The target was the bacterial RutC family protein YjgH.

Target sequence: MLDKRTPAAMPTPFAKYSHSVIVPAGTRMLFCSGQLGLGTDGVVPDDVGDQADLCFKAIGLMLADAGMDFADIVRVNAFVTDRAFMAGYMASRDRHMPSPPPASTLMIVSGFTRPEFKVEIEVIAAKRD

Starting antibody Fv, numbered sequentially along its heavy (H:) and light (L:) chains: VH: QVQLQQSDAELVKPGASVKISCKASGYDFKYSNMHWVKQKPEQGLEWIGYIMVMFGITKYNEKFKGKATLTADKSSSTAYMQLNSLTSEDSAVYFCKMQSYDYWGQGTTLTVSS VL: DIVMTQSQKFMSTSLGNRVSVTCKASQNIYSSLAWFQQKPGQSPKTLIYSASKRYSGVPDRFTGSGSGTDFTLTINNVQSEDLAEYFCQQRFTPFQTFGGGTKLEIK

Predicted complex (target, then binder):
């Protein structure tokens, strides 16, 4: 089981994330490629939250393919193209992440391969077999 | 404490359908995939499929496509398996199982008899 | 599909003895294998995960070994409460397939 930590000596996390996660020895690890808000129908929604939901759906499929689920996520790395998109992304993340939550990084970047993409999300997961 | 509580034993006629429930408690239901397993004494354990509770997406063992339908209700934290067109070969104990933590329901005995 | 084979359906032993339950996978599953104990009328309980790691609360007399295609569950100093059926399960693919089971009788 993942050991998600928020040391009492540190400030309380100001969003839904843990300060760190210990992965026990002998767990199988999954490293996911970053996902963009492109639906299976080829549509990129305008709303960043809707794009993030599509990213998490793709991540769910990758996790299930590896015999894992969202409870096995160690960390989430996310990238948005504008500070205005942070809240929409975080609302989507918070709907998909368990409690206690994984470790998290959110960065503002200048863009992705197509201008309509507003968010990219990648995860690392680990599970005992 | 994580618990998977399954519905009571069923006695049904051939050709009927049955819906077995699996109520989860002690964890956040939508974040873990739910598996279903069939057990006959002479034939061991057979994996039926899973449901990704968060998205309603299912995957089935080919042997059970058309036989089993997996659903989940997030508001009641309950997973369901419907079995259709029942025959004596469907008589078994059926388990729900969490993917993430290896917790099993207590099992539901299904008896199909005329 | 990955086929899991437990060639011994039944095994009989005496208290205090050592027994080995074997499991063979039809292809390399690395260490993605679990062992379960199931007593009559009960749900399966996990004994071993990742081929060799004991689950919490499992006595040290249960050990798992092997990798690739050949796996062994060893029960040392067999106790009366070890009367059960033992299953292997591969976890390498989303199709979680089980071995046919080995029933341990204690005489």
């Amino acid at each position: 089981m993942l050991d998600k930590r928020t040391p009492a000596a540190m400030p309380t996390p100001f969003a839904k994330y843990s300060h760190s996660v210990i992965v026990p020895a002998g767990t199988r690890m999954l490293f996911c490629s970053g996902q963009l808000g492109l639906g299976t129908d080829g549509v990129v929604p305008d709303d960043v939250g809707d794009q993030a939901d599509l990213c998490f759906k793709a991540i769910g499929l990758m996790l299930a393919d590896a015999g894992m689920d969202f409870a096995d996520i160690v960390r989430v790395n996310a990238f948005v193209t504008d500070r205005a998109f942070m809240a929409g992304y975080m609302a989507s993340r918070d709907r998909h992440m368990p409690s206690p939550p994984p470790a998290s990084t959110l960065m503002i970047v200048s863009g992705f391969t197509r201008p309509e993409f507003k968010v990219e999300i990648e995860v690392i997961a680990a599970k005992r077999d | 404490q994580v618990q998977l509580q399954q519905s009571d034993a069923e006695l049904v006629k051939p050709g009927a359908s049955v819906k077995i429930s699996c109520k989860a408690s002690g964890y956040d239901f939508k974040y873990s995939n739910m598996h279903w397993v069939k057990q006959k004494p002479e034939q061991g354990l057979e994996w039926i499929g899973y449901i990704m509770v968060m998205f309603g997406i299912t995957k089935y063992n080919e042997k059970f496509k058309g036989k089993a339908t997996l659903t989940a209700d997030k508001s009641s934290s309950t997973a369901y398996m419907q079995l259709n067109s029942l025959t004596s070969e469907d008589s078994a104990v059926y388990f729900c199982k969490m993917q993430s933590y290896d917790y099993w329901g207590q099992g539901t005995t299904l008896t199909v008899s005329s | 599909d990955i086929v899991m084979t437990q060639s011994q359906k039944f095994m009989s032993t005496s208290l205090g003895n050592r027994v080995s339950v074997t499991c063979k996978a039809s292809q390399n599953i690395y260490s993605s294998l679990a062992w379960f104990q199931q007593k009559p009328g009960q749900s399966p309980k996990t004994l071993i995960y990742s081929a060799s790691k004991r689950y919490s609360g499992v006595p040290d007399r249960f050990t798992g070994s092997g990798s690739g295609t050949d796996f062994t569950l060893t029960i040392n100093n067999v106790q009366s409460e070890d009367l059960a059926e033992y299953f292997c399960q591969q976890r390498f693919t989303p199709f979680q397939t089980f071995g046919g089971g080995t029933k341990l009788e204690i005489k």

All structures and binding effects here were computed rather than measured, and may be mistaken.

In round 1, introducing H:D28→E/H:S32→H was predicted to raise binding. H:D28 had made no lasting contact, whereas glutamate, one methylene longer, lay against target P98 and S99 and hydrogen-bonded to the S99 backbone. H:H32 gave up the serine's hydrogen bond to target D69 and only grazed D69 and A71. The added reach plausibly outweighed that loss, though the swaps were not tested separately. Both entered the running best.

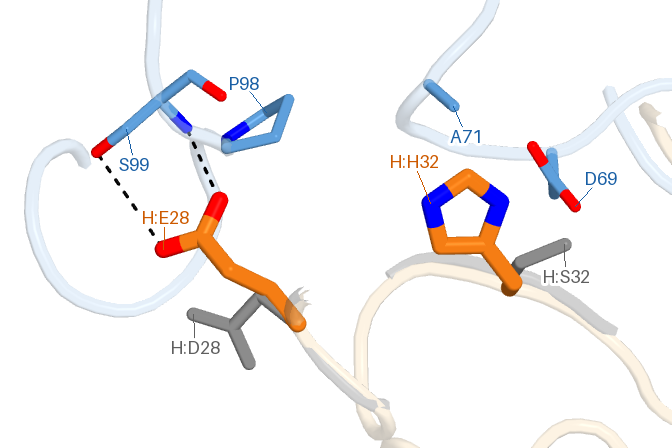
H:D28→E/H:S32→H beside target D69, A71, P98 and S99, with old side chains in gray, new ones in orange and target residues in blue. Each close-up shows one of several predicted models, with close polar atoms joined by dashes; only those that persist from model to model count as bonds in the text.

In round 2, the computed verdict on H:Y101→I/L:Y49→D was essentially unchanged binding. H:I101 lost the tyrosine's packing against target M1. The framework residue L:D49 stayed against target R128 and D129, replacing a hydrogen bond to R128 with a salt bridge. Nearby, L:K53 met R128, while L:R91 came close to the like charge of target K127. Gains and losses may have cancelled, and neither swap was kept.

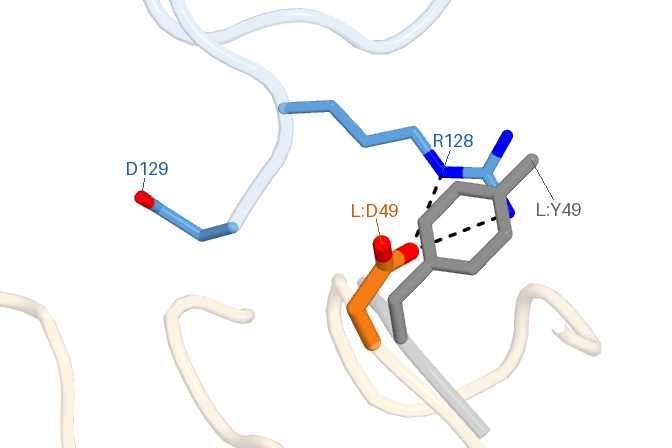
L:Y49→D with target R128 and D129.

In round 3, the L:S32→G/L:A34→Y/L:T93→K variant showed greatly reduced binding in the prediction. L:S32 had packed against and hydrogen-bonded to D129, the target's last residue, which glycine hardly reached. L:Y34 gained packing and a hydrogen bond to the D129 backbone, but L:R91 lost its own packing there and its backbone bond to target R28. L:93 made no stable contact in either form. The bulky tyrosine may have disturbed the fit around the target's tail. The variant was dropped.

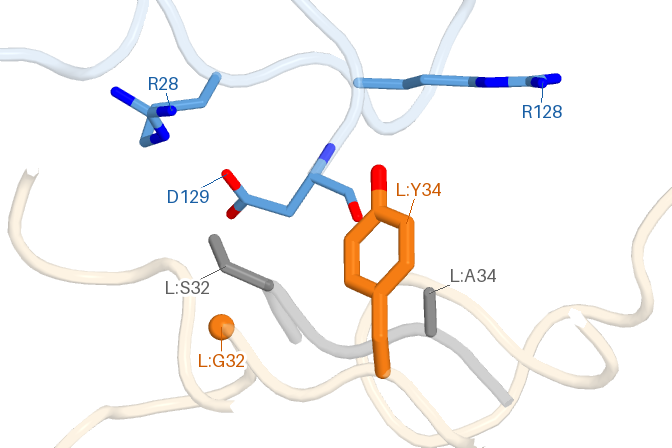
L:S32→G/L:A34→Y with target R28, R128 and D129.

With H:E28→D/L:S32→T engineered into the binder in round 4, the target was expected to find it a looser partner. Returning to aspartate removed the contacts with target P98 and S99. L:T32 still lay against target D129 but made no hydrogen bond, and L:R91 again lost its bond to target R28. This fitted the idea that length mattered at H:28, although the light-chain swap could have shared the blame. The running best stood.

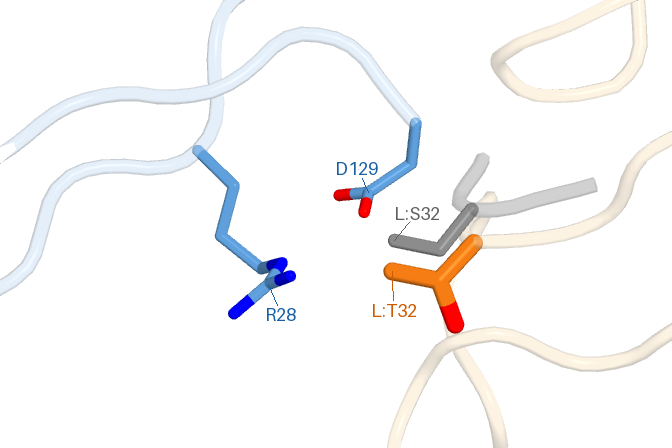
L:S32→T with target R28 and D129.

Following H:M54→I/L:P94→G in round 5, the modelled complex was more stable. H:I54 covered target F70 and H96 as methionine had. L:P94 had rested on target A64 and D65, whereas glycine formed a backbone-to-backbone hydrogen bond with D65. Glycine has the amide hydrogen and flexibility that proline lacks, which may have suited this helix end. H:N33 also gained packing against target D69. Both swaps were carried forward, with their separate contributions unresolved.

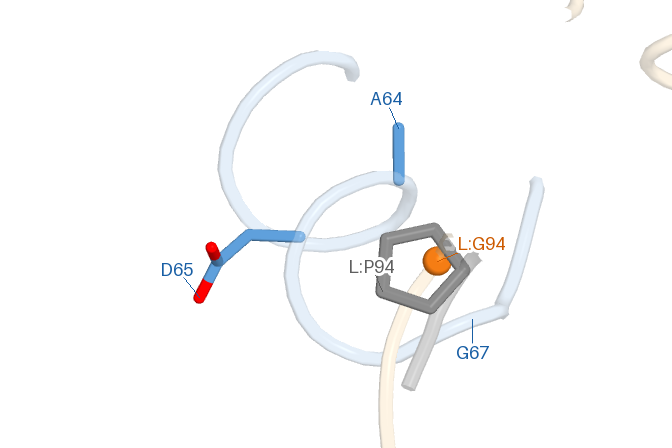
L:P94→G with target A64, D65 and G67.

In round 6, introducing H:Y31→F/H:M52→I/L:F95→S raised predicted binding. H:F31 kept the ring's packing against target F70 and R95 through P98, but lost the tyrosine's hydrogen bonds to the R95 and M97 backbones. H:I52 retained target L61 and A64 while leaving G60, and L:95 had no persistent contact before or after. H:Q99 and H:S100 also lost bonds to target K127 and D72, respectively. These contacts did not explain the gain. All three swaps joined the running best.

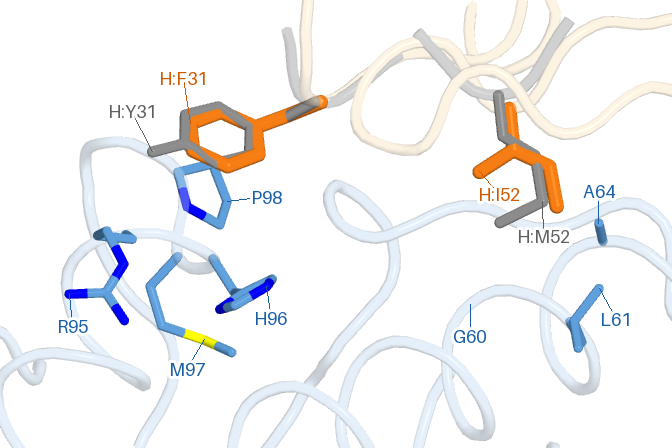
H:Y31→F/H:M52→I with target G60, L61, A64 and R95 through P98.

In round 7, the verdict on H:N33→D/L:R91→L was sharply reduced predicted binding. H:N33 had hydrogen-bonded with target M68 and D69, and L:R91 with target R28 and D129. The variant could not be placed reliably on the target, so its contacts were unknown. Putting an acid beside D69 and removing a positive charge beside D129 were both plausible causes. Neither swap was retained.

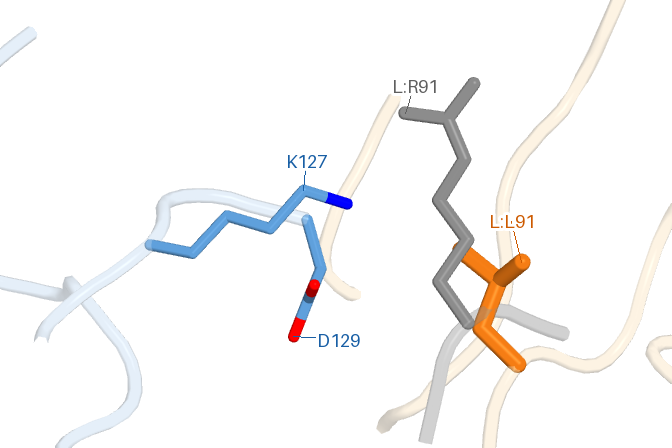
L:R91→L, laid onto the earlier design's pose, with target K127 and D129.

With L:Y55→G/L:F92→I built in for round 8, the binder was modelled as much the same partner for the target. L:55 had no regular contact as either residue, and L:I92 leaned on target R28 as phenylalanine had. That contact apparently did not need an aromatic ring. The running best stayed as it was.

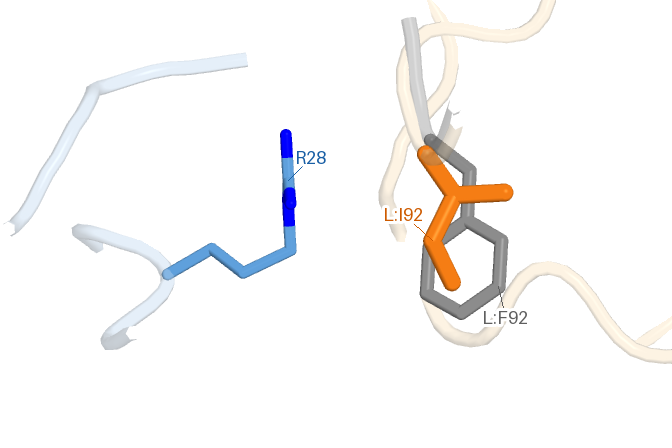
L:F92→I with target R28.

Following L:L33→F/L:S50→T in round 9, the complex was computed to be about equally stable. L:33 only brushed target D129 in both forms. L:T50 preserved both of the serine's hydrogen bonds to the D129 backbone, as might be expected of another small hydroxyl residue. The swaps were not adopted.

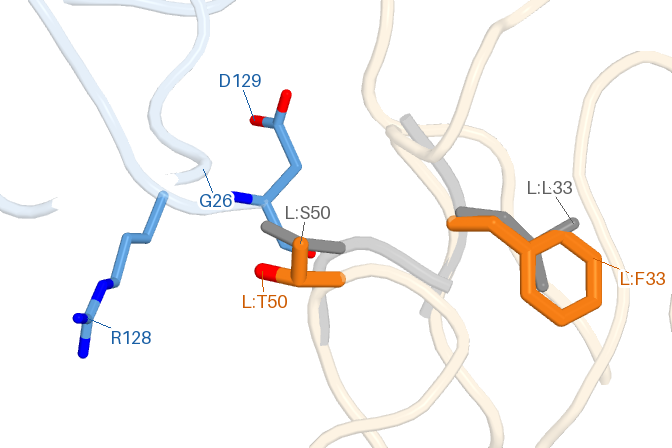
L:L33→F/L:S50→T with target G26, R128 and D129.

In round 10, introducing H:F55→W/L:S32→N/L:R91→W was predicted to lower binding severely. H:F55 had sat against target F56, K57, F70 and H96. Tryptophan gained D53 and a hydrogen bond to H96 but left both target phenylalanines. L:N32 kept a bond to target R28 and lost D129. L:W91 packed against R28 and D129 without the arginine's charge or its bond to the D129 backbone, and L:F92 came away from R28. A weaker hold on the tail probably contributed, though the larger ring at H:55 may also have fitted poorly. The variant was discarded.

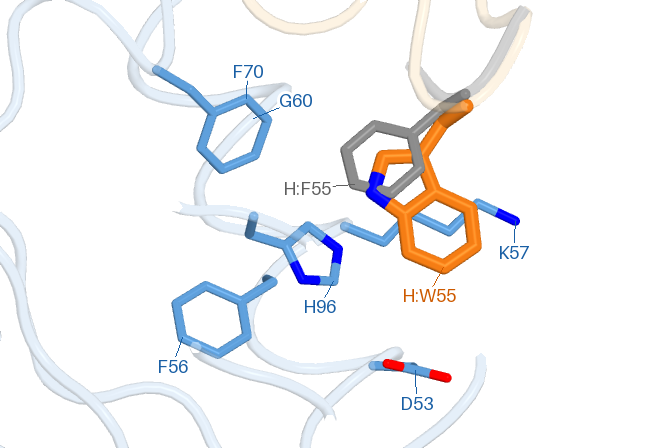
H:F55→W with target D53, F56, K57, G60, F70 and H96.

In round 11, the modelled verdict on H:Q99→V/H:Y101→R was little change in binding. H:V99 lost the glutamine's packing and its hydrogen bonds to the backbones of target G67 and M68, merely skimming G67 and K127. H:R101 lost contact with target M1. The contacts did not account for this tolerance, which suggested that these CDR-H3 side chains contributed less than they appeared to. The running best was retained.

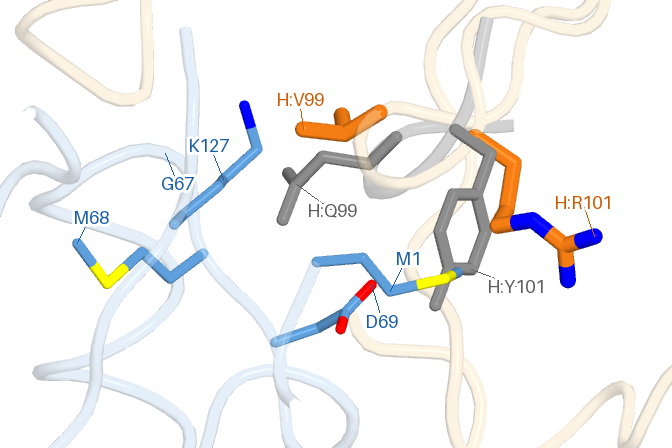
H:Q99→V/H:Y101→R with target M1, G67, M68, D69 and K127.

In round 12, the H:I54→Q/L:L33→P/L:R91→I variant showed reduced computed binding. H:Q54 still lay against target H96, while L:P33 lost an already faint contact with target D129. L:I91 kept its backbone bond to target R28 and its packing against D129, but the hydrogen bonds to D129 from both L:91 and L:S32 disappeared. Removing the arginine, or distorting CDR-L1 with proline, could have been responsible. None of the swaps was kept.

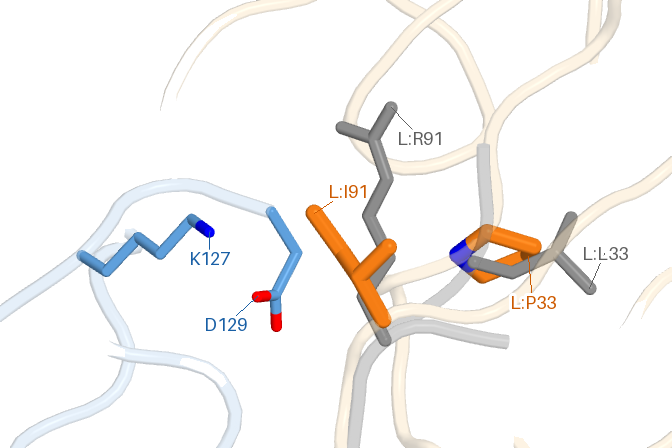
L:L33→P/L:R91→I with target K127 and D129.

With H:F55→H/L:F92→Y engineered in for round 13, the target was expected to find the binder a roughly unchanged partner. H:H55 remained against target K57 and F70, lost F56, and exchanged packing against H96 for a hydrogen bond, which perhaps compensated. L:Y92 met target R28 as phenylalanine had. The running best did not change.

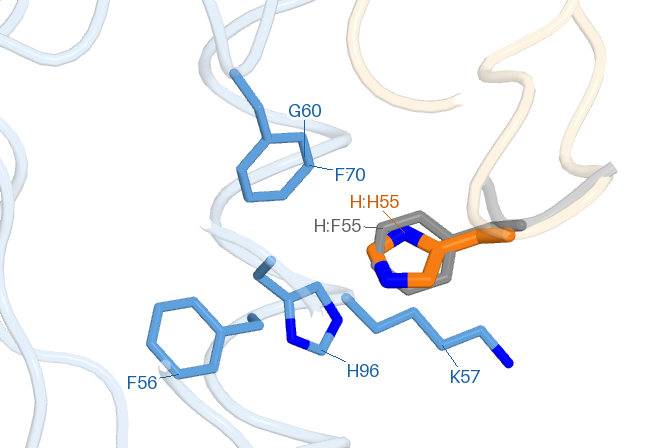
H:F55→H with target F56, K57, G60, F70 and H96.

Following L:S31→W/L:Y49→D/L:F92→Y in round 14, the predicted complex was about as stable as before. Despite its size, L:W31 hardly reached target D129, just like the serine. L:D49 again formed a salt bridge with target R128, with L:K53 packing alongside, and L:Y92 added a backbone hydrogen bond to target R28. The salt bridge had now appeared twice without a net benefit, possibly because pairing surface charges barely repays the cost of shedding their water. The swaps were set aside.

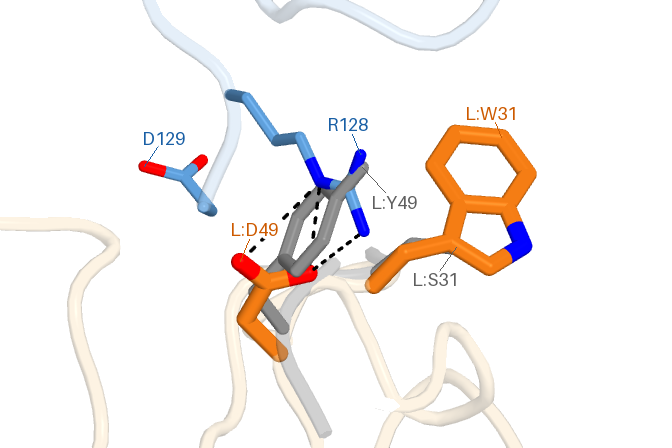
L:S31→W/L:Y49→D with target R128 and D129.

In round 15, introducing H:N33→L/L:S32→A was predicted to leave binding intact. H:L33 lost the bond to the target M68 backbone, but kept its own backbone bond and packing with D69 and reached A64. L:A32 stayed against target D129 without the serine's hydrogen bonds to R28 and D129. Either those bonds were dispensable or the leucine's new packing offset them. The running best remained in place.

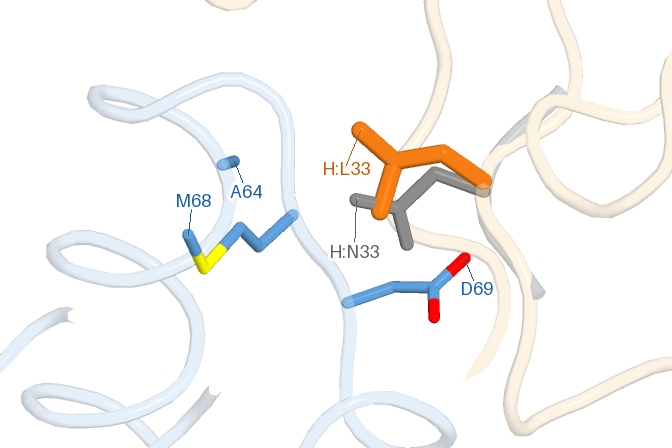
H:N33→L with target A64, M68 and D69.

The best design overall was therefore the one from round 6, carrying H:D28→E/H:Y31→F/H:S32→H/H:M52→I/H:M54→I/L:P94→G/L:F95→S. It was predicted to bind far better than the starting antibody, and its interface was modelled with confidence.

Final sequence: VH: QVQLQQSDAELVKPGASVKISCKASGYEFKFHNMHWVKQKPEQGLEWIGYIIVIFGITKYNEKFKGKATLTADKSSSTAYMQLNSLTSEDSAVYFCKMQSYDYWGQGTTLTVSS VL: DIVMTQSQKFMSTSLGNRVSVTCKASQNIYSSLAWFQQKPGQSPKTLIYSASKRYSGVPDRFTGSGSGTDFTLTINNVQSEDLAEYFCQQRFTGSQTFGGGTKLEIK

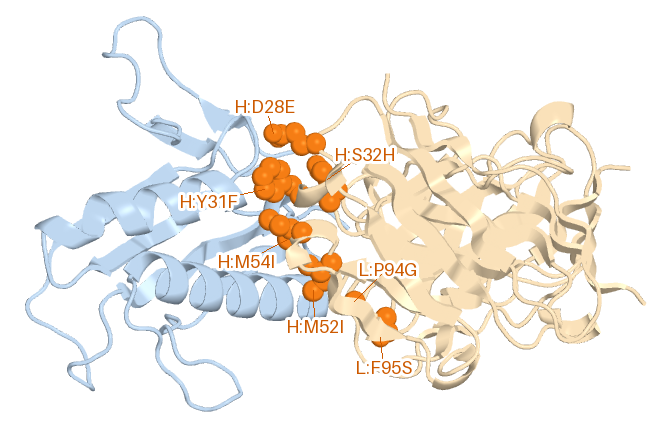
The whole final complex, with the target in pale blue, the binder in pale orange and the side chains that differ from the start as orange spheres.

On the heavy chain, the predictions favored nonpolar cover for the target's helices and the loop after H96. H:F31 lay over target F70 and R95 through P98, while H:Y50, H:I52, H:I54, H:F55 and H:I57 covered target F56, K57, L61, A64, F70 and H96. At the edges, the favored designs had a glutamate at H:28, long enough to reach target S99, and a glycine at L:94 to pair with the target D65 backbone. Every swap was tested in company, so these preferences remained inferences.

On the light chain, the predictions favored holding the target's terminal D129 with arginine at L:91, serine or alanine at L:32, and serine or threonine at L:50. Every variant that replaced L:R91 fared worse. Also disfavored were combinations containing glycine, threonine or asparagine at L:32, proline at L:33, tyrosine at L:34, aspartate at H:28 or H:33, or tryptophan at H:55. Positions H:99, H:101, L:49 and L:92 tolerated the swaps tried, but extra polar contacts alone were a poor guide to better predicted binding.